# A nanobody against an acidic face of a cold shock domain

How does a protein grip a surface where small hydrophobic patches lie among carboxylates? Nonpolar groups gain from being covered, but an acid gives up its water at a cost unless it receives a hydrogen bond or an opposite charge in return. This was the problem posed by a cold shock domain-containing protein from the bacterial candidate phyla, whose site combined short strands, acidic loops and a very acidic tail.

The target sequence: MIGSIKRLTDKGFGFIGVEGEEKDLFFHSSALVGVAFDELREGDAVSFETEDSDKGPRATNVQLASDDQSADADEDVA

The starting binder, a 124-residue nanobody: QVQLVESVGGLVQPGDSLRLSCAASGPRVGSYNRAWFRQVPGKEREFVSHISFTGGTYYADSVEGRFTISRDSAKRTVYLQMNTLAPEDTAAYYCAAKRGFPYNRYDPNEYDSWGQGTLVTVSS

Predicted structure:
Amino acid sequence: MIGSIKRLTDKGFGFIGVEGEEKDLFFHSSALVGVAFDELREGDAVSFETEDSDKGPRATNVQLASDDQSADADEDVA
Amino acid sequence: QVQLVESVGGLVQPGDSLRLSCAASGPRVGSYNRAWFRQVPGKEREFVSHISFTGGTYYADSVEGRFTISRDSAKRTVYLQMNTLAPEDTAAYYCAAKRGFPYNRYDPNEYDSWGQGTLVTVSS
Repeated sequence: MIGSIKRLTDKGFGFIGVEGEEKDLFFHSSALVGVAFDELREGDAVSFETEDSDKGPRATNVQLASDDQSADADEDVA
Repeated sequence: QVQLVESVGGLVQPGDSLRLSCAASGPRVGSYNRAWFRQVPGKEREFVSHISFTGGTYYADSVEGRFTISRDSAKRTVYLQMNTLAPEDTAAYYCAAKRGFPYNRYDPNEYDSWGQGTLVTVSS
């Protein structure tokens, strides 16, 4: 799934917005892959998966969308 | 904050086609919605087309069916294919970018970054 970072807290968690969804999706910084929590900014496009938890659904495997992953390849490597 | 650079526009005849490109550089380009606006001297910027960071496309009624917006993510470039051009399409064309979901994609004031503009002239 693709969404946008809507909110980041100073407590190490945040929320992802999805187009057409009223509720934002919770994520903890431990769900991040390939990006540090303090590198995220509101508006960043992220890919993620969802899982159920005791406190409701949350995002897992949260990473920058493929267009935004590492800029090391400023030429078309693939 | 991203930087946007439009291709050179041109002078064409009615009925001709022209393709504009807008290359983006900077961090998090894939998080931006991209759009085209145009401006005739003495008038406000007019919405032309929008491509969402999720891939959705939107067009002004005056260009729908004639113009096509597309994106090449590998090149960080957005295109506007303009077909069946008419004198009424003569304007300075600007690409623009907005990070995250817009409240109103048609409003130029929502856009964070702008290209320098490129002139398209369709002879009368």

All structures and binding effects here came from calculation, and none from experiment. Residues are numbered sequentially along each chain, without an antibody numbering scheme.

In the starting model, the binder's CDR1 loop met the target's D44, A45 and L64, along with D68 in the tail. CDR2 laid F53 over the target's first strand and hydrogen-bonded to its E19 through T54. In CDR3, R99 paired with the target's D44, while F101 covered the target's S4 and G17 to E19. In each round, a script made one or two swaps in the parent, meaning the best design so far.

## The loops around the target's first strand

Round 1 combined G30S in CDR1 with R105P in CDR3, and what the pair produced was weaker predicted binding. The binder's G30 had made a backbone hydrogen bond to the target's D68, while R105 only grazed the target's E19. The variant could not be placed reliably on the target, so its contacts were unknown. Replacing glycine and introducing proline both restrict a backbone, and either might have disturbed a loop.

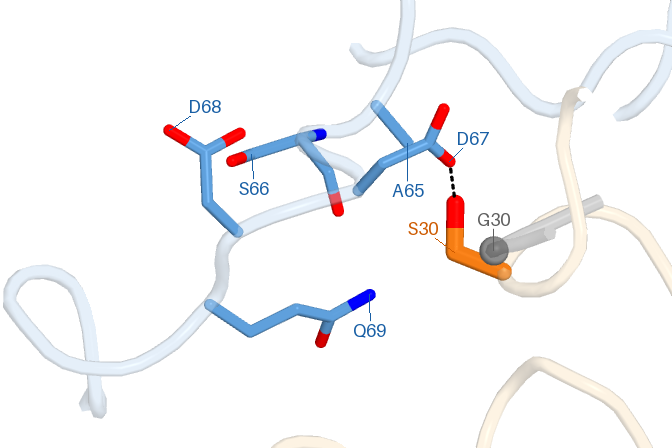
G30S near the target's A65 to Q69, with the old side chain gray, the new one orange and target residues blue. In every panel, a dashed line is a polar contact in that particular model; the text follows the consensus of the predictions, so the two can differ.

When the binder took on F101Y and Y106P in round 2, its predicted engagement was impaired. The F101 ring had rested against the target's S4, G17, V18 and E19, whereas Y106 had no lasting contact. Again no dependable complex emerged. The added hydroxyl and the proline were both suspects, and the starting design remained the parent.

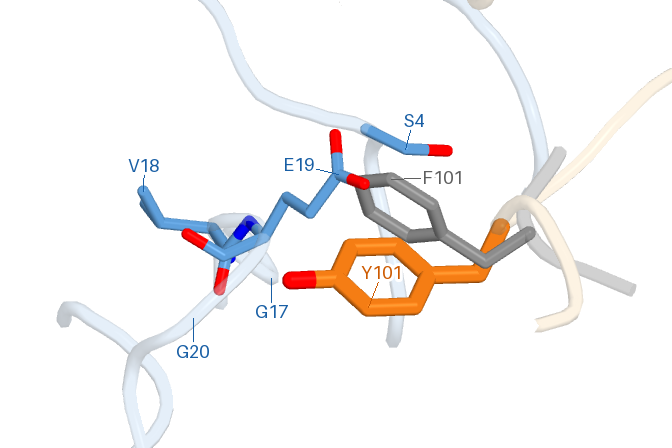
F101Y beside the target's S4 and G17 to G20.

For the F53I variant of round 3, binding was expected to be stronger than the parent's. The phenylalanine had spread across the target's I2, G3, S4 and A45, and isoleucine kept only I2 and A45. Its neighbors gained, however: the binder's S52 hydrogen-bonded to the target's E19, T54 reached the target's I2, and F101 extended onto the target's G3. The smaller side chain probably preserved the useful hydrophobic contact while letting the surrounding residues settle closer. F53I was carried forward.

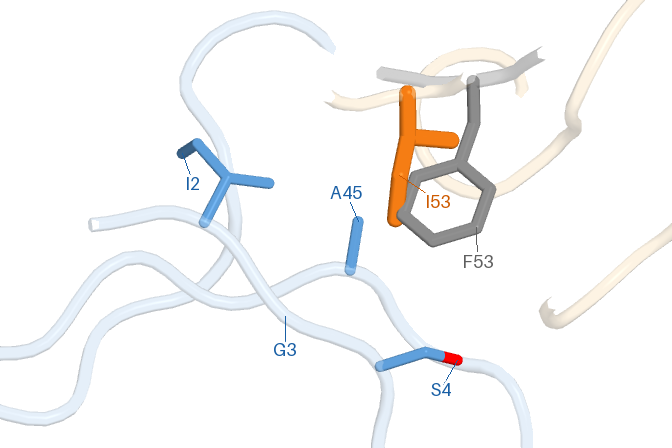
F53I against the target's I2, G3, S4 and A45.

## The start of CDR1 and the acidic tail

In round 4, G26N left the binder's modelled hold much looser than the parent's. The binder's G26 had only brushed the target's D74 and E75, and the variant had no trustworthy placement. Such faint contacts did not explain so large a loss.

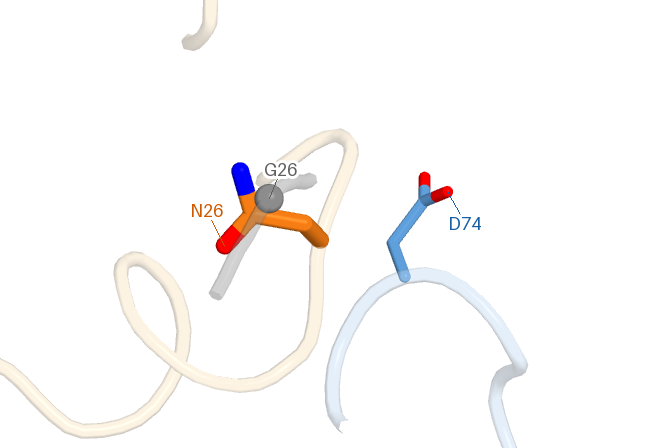
G26N near the target's D74, with the variant laid onto the earlier design's pose.

Round 5 paired G26T with Y58K in CDR2, which produced weaker predicted binding. The binder's Y58 had been at the fringe of the target's E19, much as G26 was at the fringe of the tail. Neither new residue held a consistent contact, so the lysine found no stable partner despite the nearby acid. The loss could not be assigned to either swap alone.

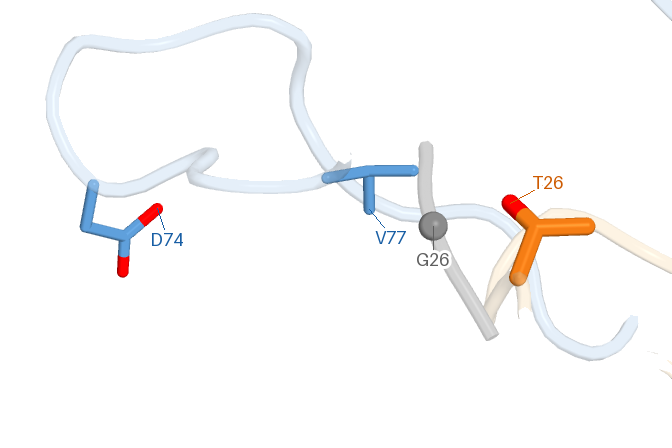
G26T with the target's D74 and V77.

With G26K in round 6, predicted engagement was severely impaired. Lysine might seem a natural partner for the target's D74 and E75, but no reliable arrangement of the complex was found. Amide, hydroxyl and charged replacements had now all appeared in weaker designs. Glycine can adopt backbone angles that other residues resist, so G26 may have served the shape of CDR1. The parent kept it.

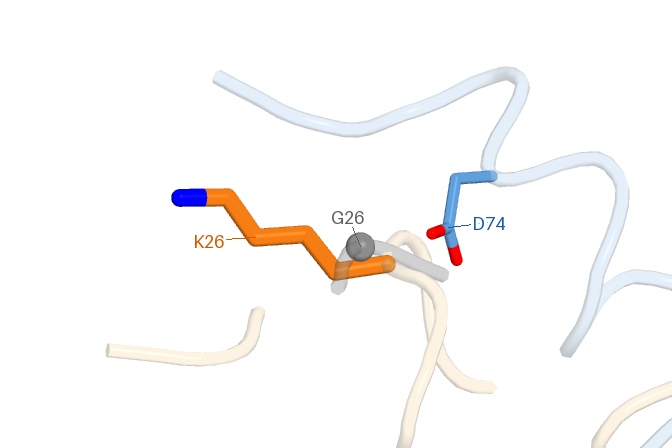
G26K near the target's D74.

## CDR3 and its CDR1 neighbor

For R105K in round 7, binding was expected to be on par with the parent's. The binder's arginine had made only glancing contact with the target's E19, and lysine made none that persisted. Keeping the charge at a peripheral position apparently changed little, and the swap was not adopted.

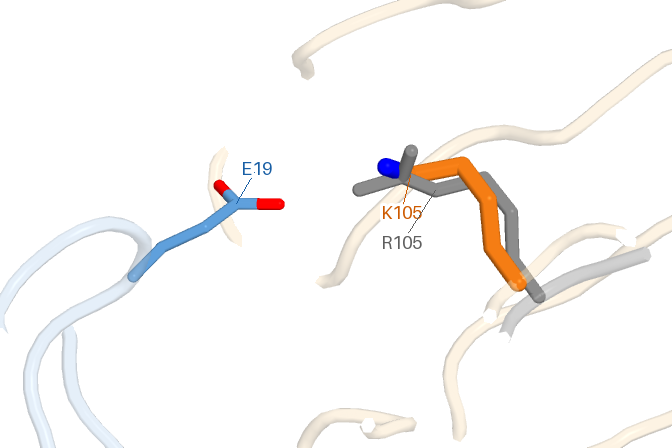
R105K near the target's E19.

In round 8, V29L and F101R together left the predicted hold far looser. The binder's V29 had hydrogen-bonded through its backbone to the target's D68, and F101 had covered the target's G3, S4, G17, V18 and E19. The variant gave no dependable structure. A flexible, charged arginine was plausibly a poor substitute for a flat ring, although the leucine could also have contributed.

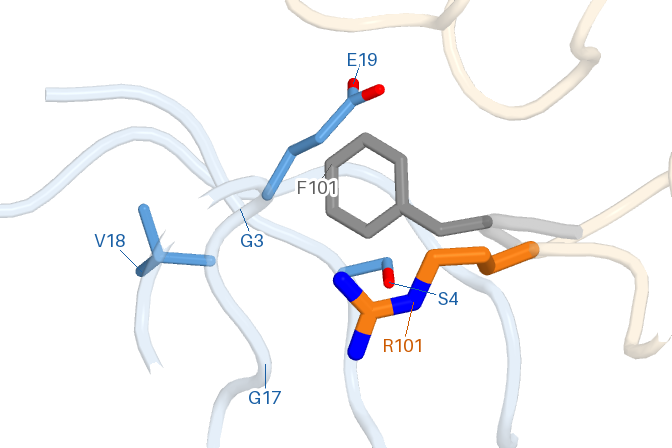
F101R with the target's G3, S4 and G17 to E19.

Round 9 tested F101Y alone, and it produced much weaker predicted binding. In place of the ring's broad contact with the target's G3, S4 and G17 to E19, there was no credible docked arrangement. Tyrosine differs from phenylalanine only by a hydroxyl, which suggested that this patch was very particular about the shape or polarity of the group covering it.

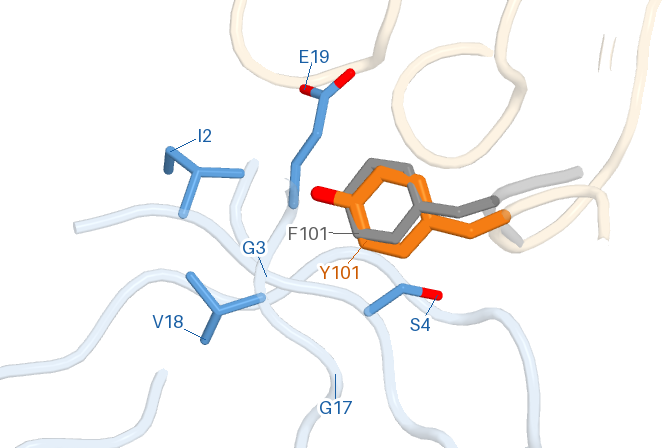
F101Y with the target's I2 to S4 and G17 to E19.

When the binder took on V29A and R99F in round 10, its expected engagement was greatly impaired. R99 had formed a salt bridge with the target's D44, hydrogen-bonded to the backbone of its E42 and lain against its G43. Phenylalanine can supply neither polar interaction, whereas alanine could in principle keep V29's backbone bond to the target's D68. The arginine was thus the likelier source of the loss, but with two swaps and no reliable model, this remained an inference.

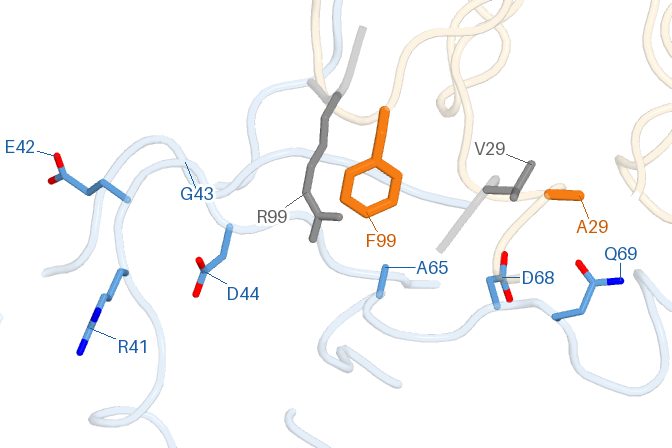
R99F and V29A with the target's R41 to D44, A65, D68 and Q69.

## CDR2 and the target's E19

For the G56R variant of round 11, binding was expected to be stronger than the parent's. The binder's glycine had made no regular contact, while the arginine lay against the target's E19, and the binder adjusted its position. A long, positively charged side chain plausibly suited this acidic loop, although the contact seen was packing rather than a salt bridge. G56R joined F53I in the parent.

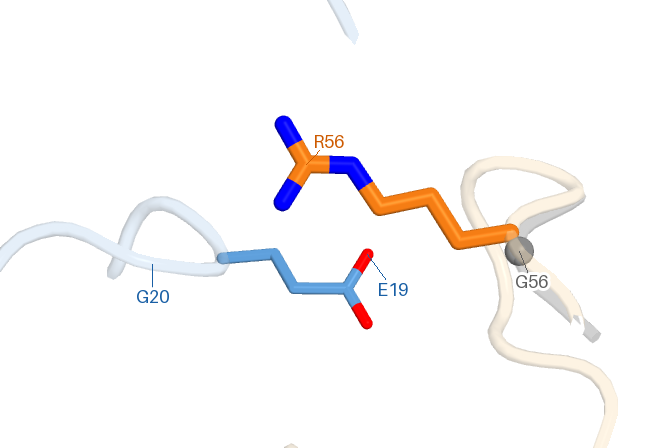
G56R beside the target's E19 and G20.

In round 12, Y58L and F101M left the modelled hold much looser. In the new parent, the binder's Y58 hydrogen-bonded to the target's E19, which a leucine side chain cannot do. Methionine kept position 101 nonpolar but lacked the rigid face that had covered the target's G3, S4 and G17 to E19. The variant's placement was uncertain, and either change might have been responsible.

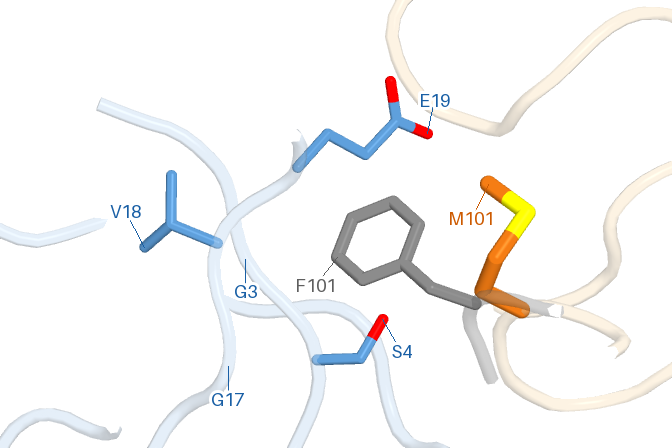
F101M with the target's G3, S4 and G17 to E19.

What T54K produced in round 13 was far weaker predicted binding. The binder's threonine had both leaned on the target's I2 and hydrogen-bonded to its E19, and the lysine variant yielded no convincing complex. A short side chain with a methyl and a hydroxyl probably fitted between these unlike neighbors as lysine could not. Adding positive charge near an acid was not enough in itself.

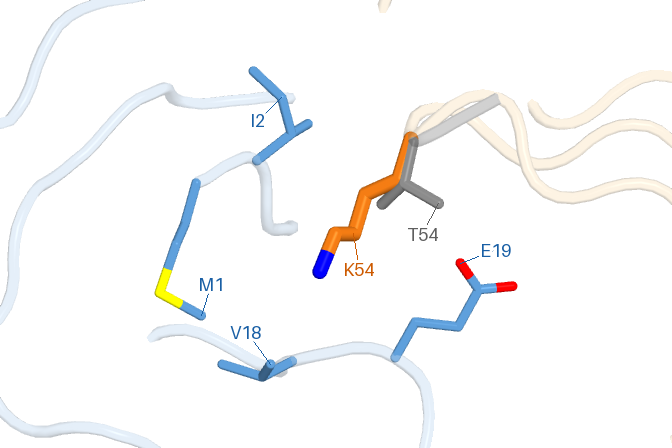
T54K with the target's M1, I2, V18 and E19, the variant laid onto the earlier design's pose.

## The CDR3 tip and the middle of CDR1

Round 14 introduced F101Y into the parent carrying R56, and predicted engagement was sharply impaired. This time the contacts could be read. Tyrosine still touched the target's S4 and E19, but had lost G3, G17 and V18. Glycines expose the backbone to close approach by a flat ring, and the extra hydroxyl probably prevented that seating.

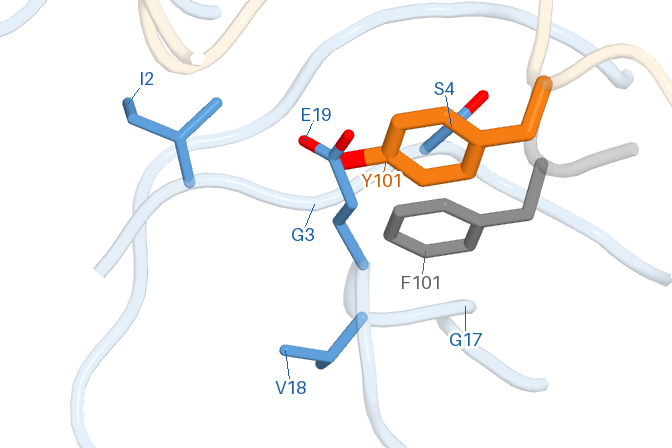
F101Y against the target's I2 to S4 and G17 to E19.

For G30S with F101Y in round 15, binding was expected to be far weaker than the parent's. The binder's G30 had by now only skimmed the target's A45 and D67, and serine settled against D67. Tyrosine again covered just the target's S4 and E19, though it added a hydrogen bond to the E19 backbone. As the binder moved, its S31 gained packing with the target's A45 and its I53 lost it. The new contacts did not rescue the tyrosine variant.

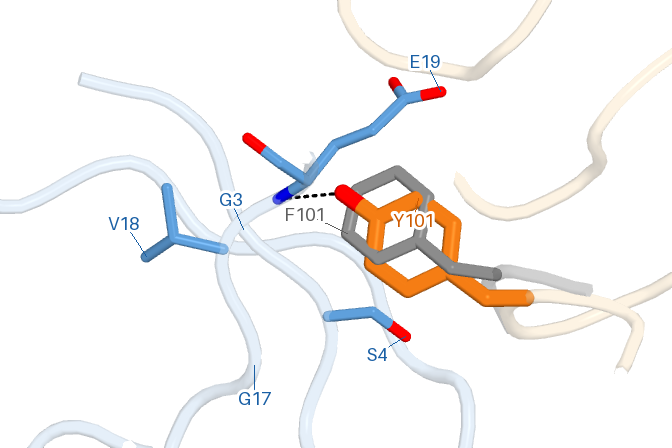
F101Y with the target's G3, S4 and G17 to E19.

In round 16, G30L and Y106Q left the predicted hold tighter than the parent's. Leucine reached the target's A65, a small nonpolar partner that glycine had not engaged, while the binder's position 106 stayed off the target. The binder repositioned, with S31 gaining packing against the target's A45 and F101 giving up the target's V18. The leucine offered the more visible explanation, but neither swap was tested alone. Both were carried forward.

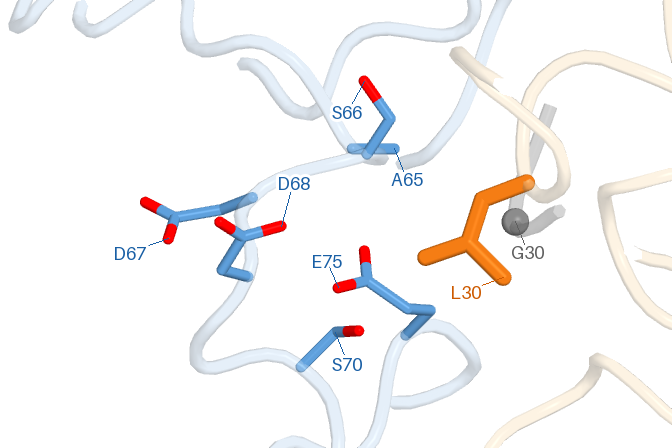
G30L with the target's A65 to D68, S70 and E75.

What Y103S produced in round 17 was essentially unaltered predicted binding. Neither residue at this CDR3 position kept contact with the target. The binder moved and its R28 lost packing against the target's D44, with little apparent net cost. The parent retained Y103.

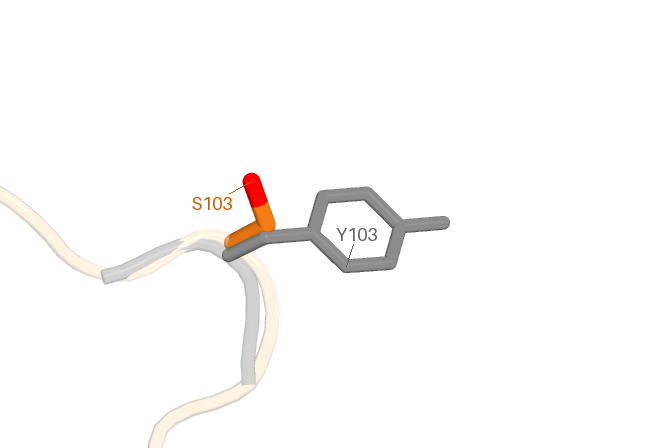
Y103S, with no target residue close enough to be drawn.

With F101I in round 18, expected engagement was heavily impaired. Isoleucine kept the target's S4 and G17 and picked up V18, but lost G3 and E19. In the altered pose, the binder's Y58 came against the target's E19, while L30 left the target's A65. Hydrophobicity alone seemed insufficient, since a branched side chain could not span the patch as the ring had. The swap was not kept.

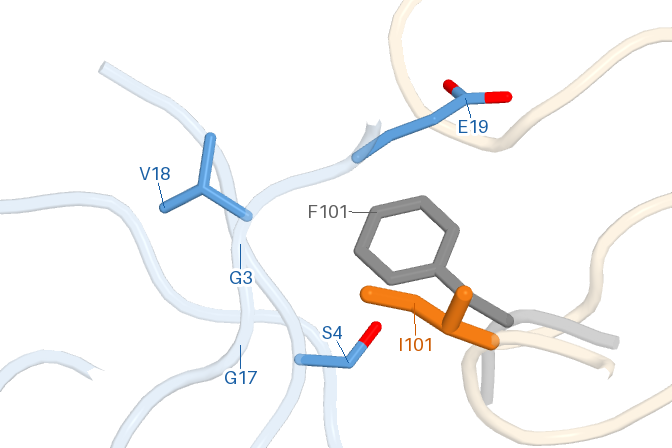
F101I against the target's G3, S4 and G17 to E19.

## The whole interface

The best design was that of round 16, carrying G30L, F53I, G56R and Y106Q. It was predicted to bind far better than the starting nanobody, and its interface was modelled with confidence.

Its sequence: QVQLVESVGGLVQPGDSLRLSCAASGPRVLSYNRAWFRQVPGKEREFVSHISITGRTYYADSVEGRFTISRDSAKRTVYLQMNTLAPEDTAAYYCAAKRGFPYNRQDPNEYDSWGQGTLVTVSS

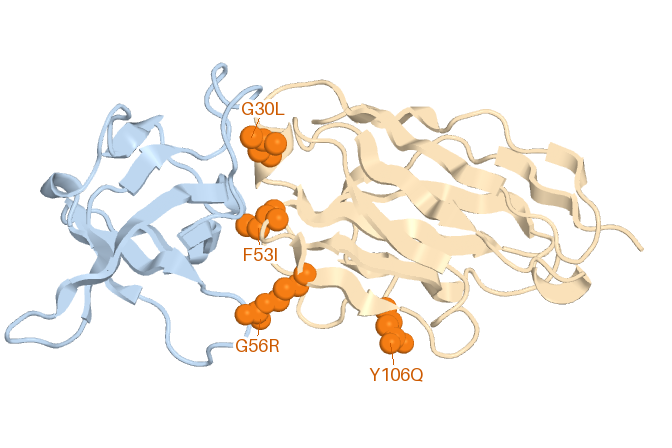
The whole final complex, with the target pale blue, the binder pale orange and the side chains that differ from the start as orange spheres.

The predictions favored matching shape to each nonpolar patch. The clearest preference was for phenylalanine at the binder's position 101, over the target's G3, S4, G17 and E19. At the binder's position 53, compact isoleucine suited the target's I2 and A45. The binder's L30 covered the target's A65, although its benefit was seen only together with Y106Q.

The favored design also supplied the acids with well-placed donors. The binder's S52, T54 and Y58 hydrogen-bonded to the target's E19, and R56 lay against that residue and bonded to its backbone. The binder's R28 and R99 formed salt bridges with the target's D44, despite lying near the like charge of its R41, and the binder's S31 bonded to the target's A45 backbone. Support for R28 and S31 came from the models alone, since neither was swapped.

The predictions argued against replacing the binder's F101, even with tyrosine, against giving up G26 or the short side chain of T54, and, less directly, against removing R99. Added positive charge was favored at position 56, but not at 26 or 54: on this acidic target, it appeared to help only where the side chain also fitted.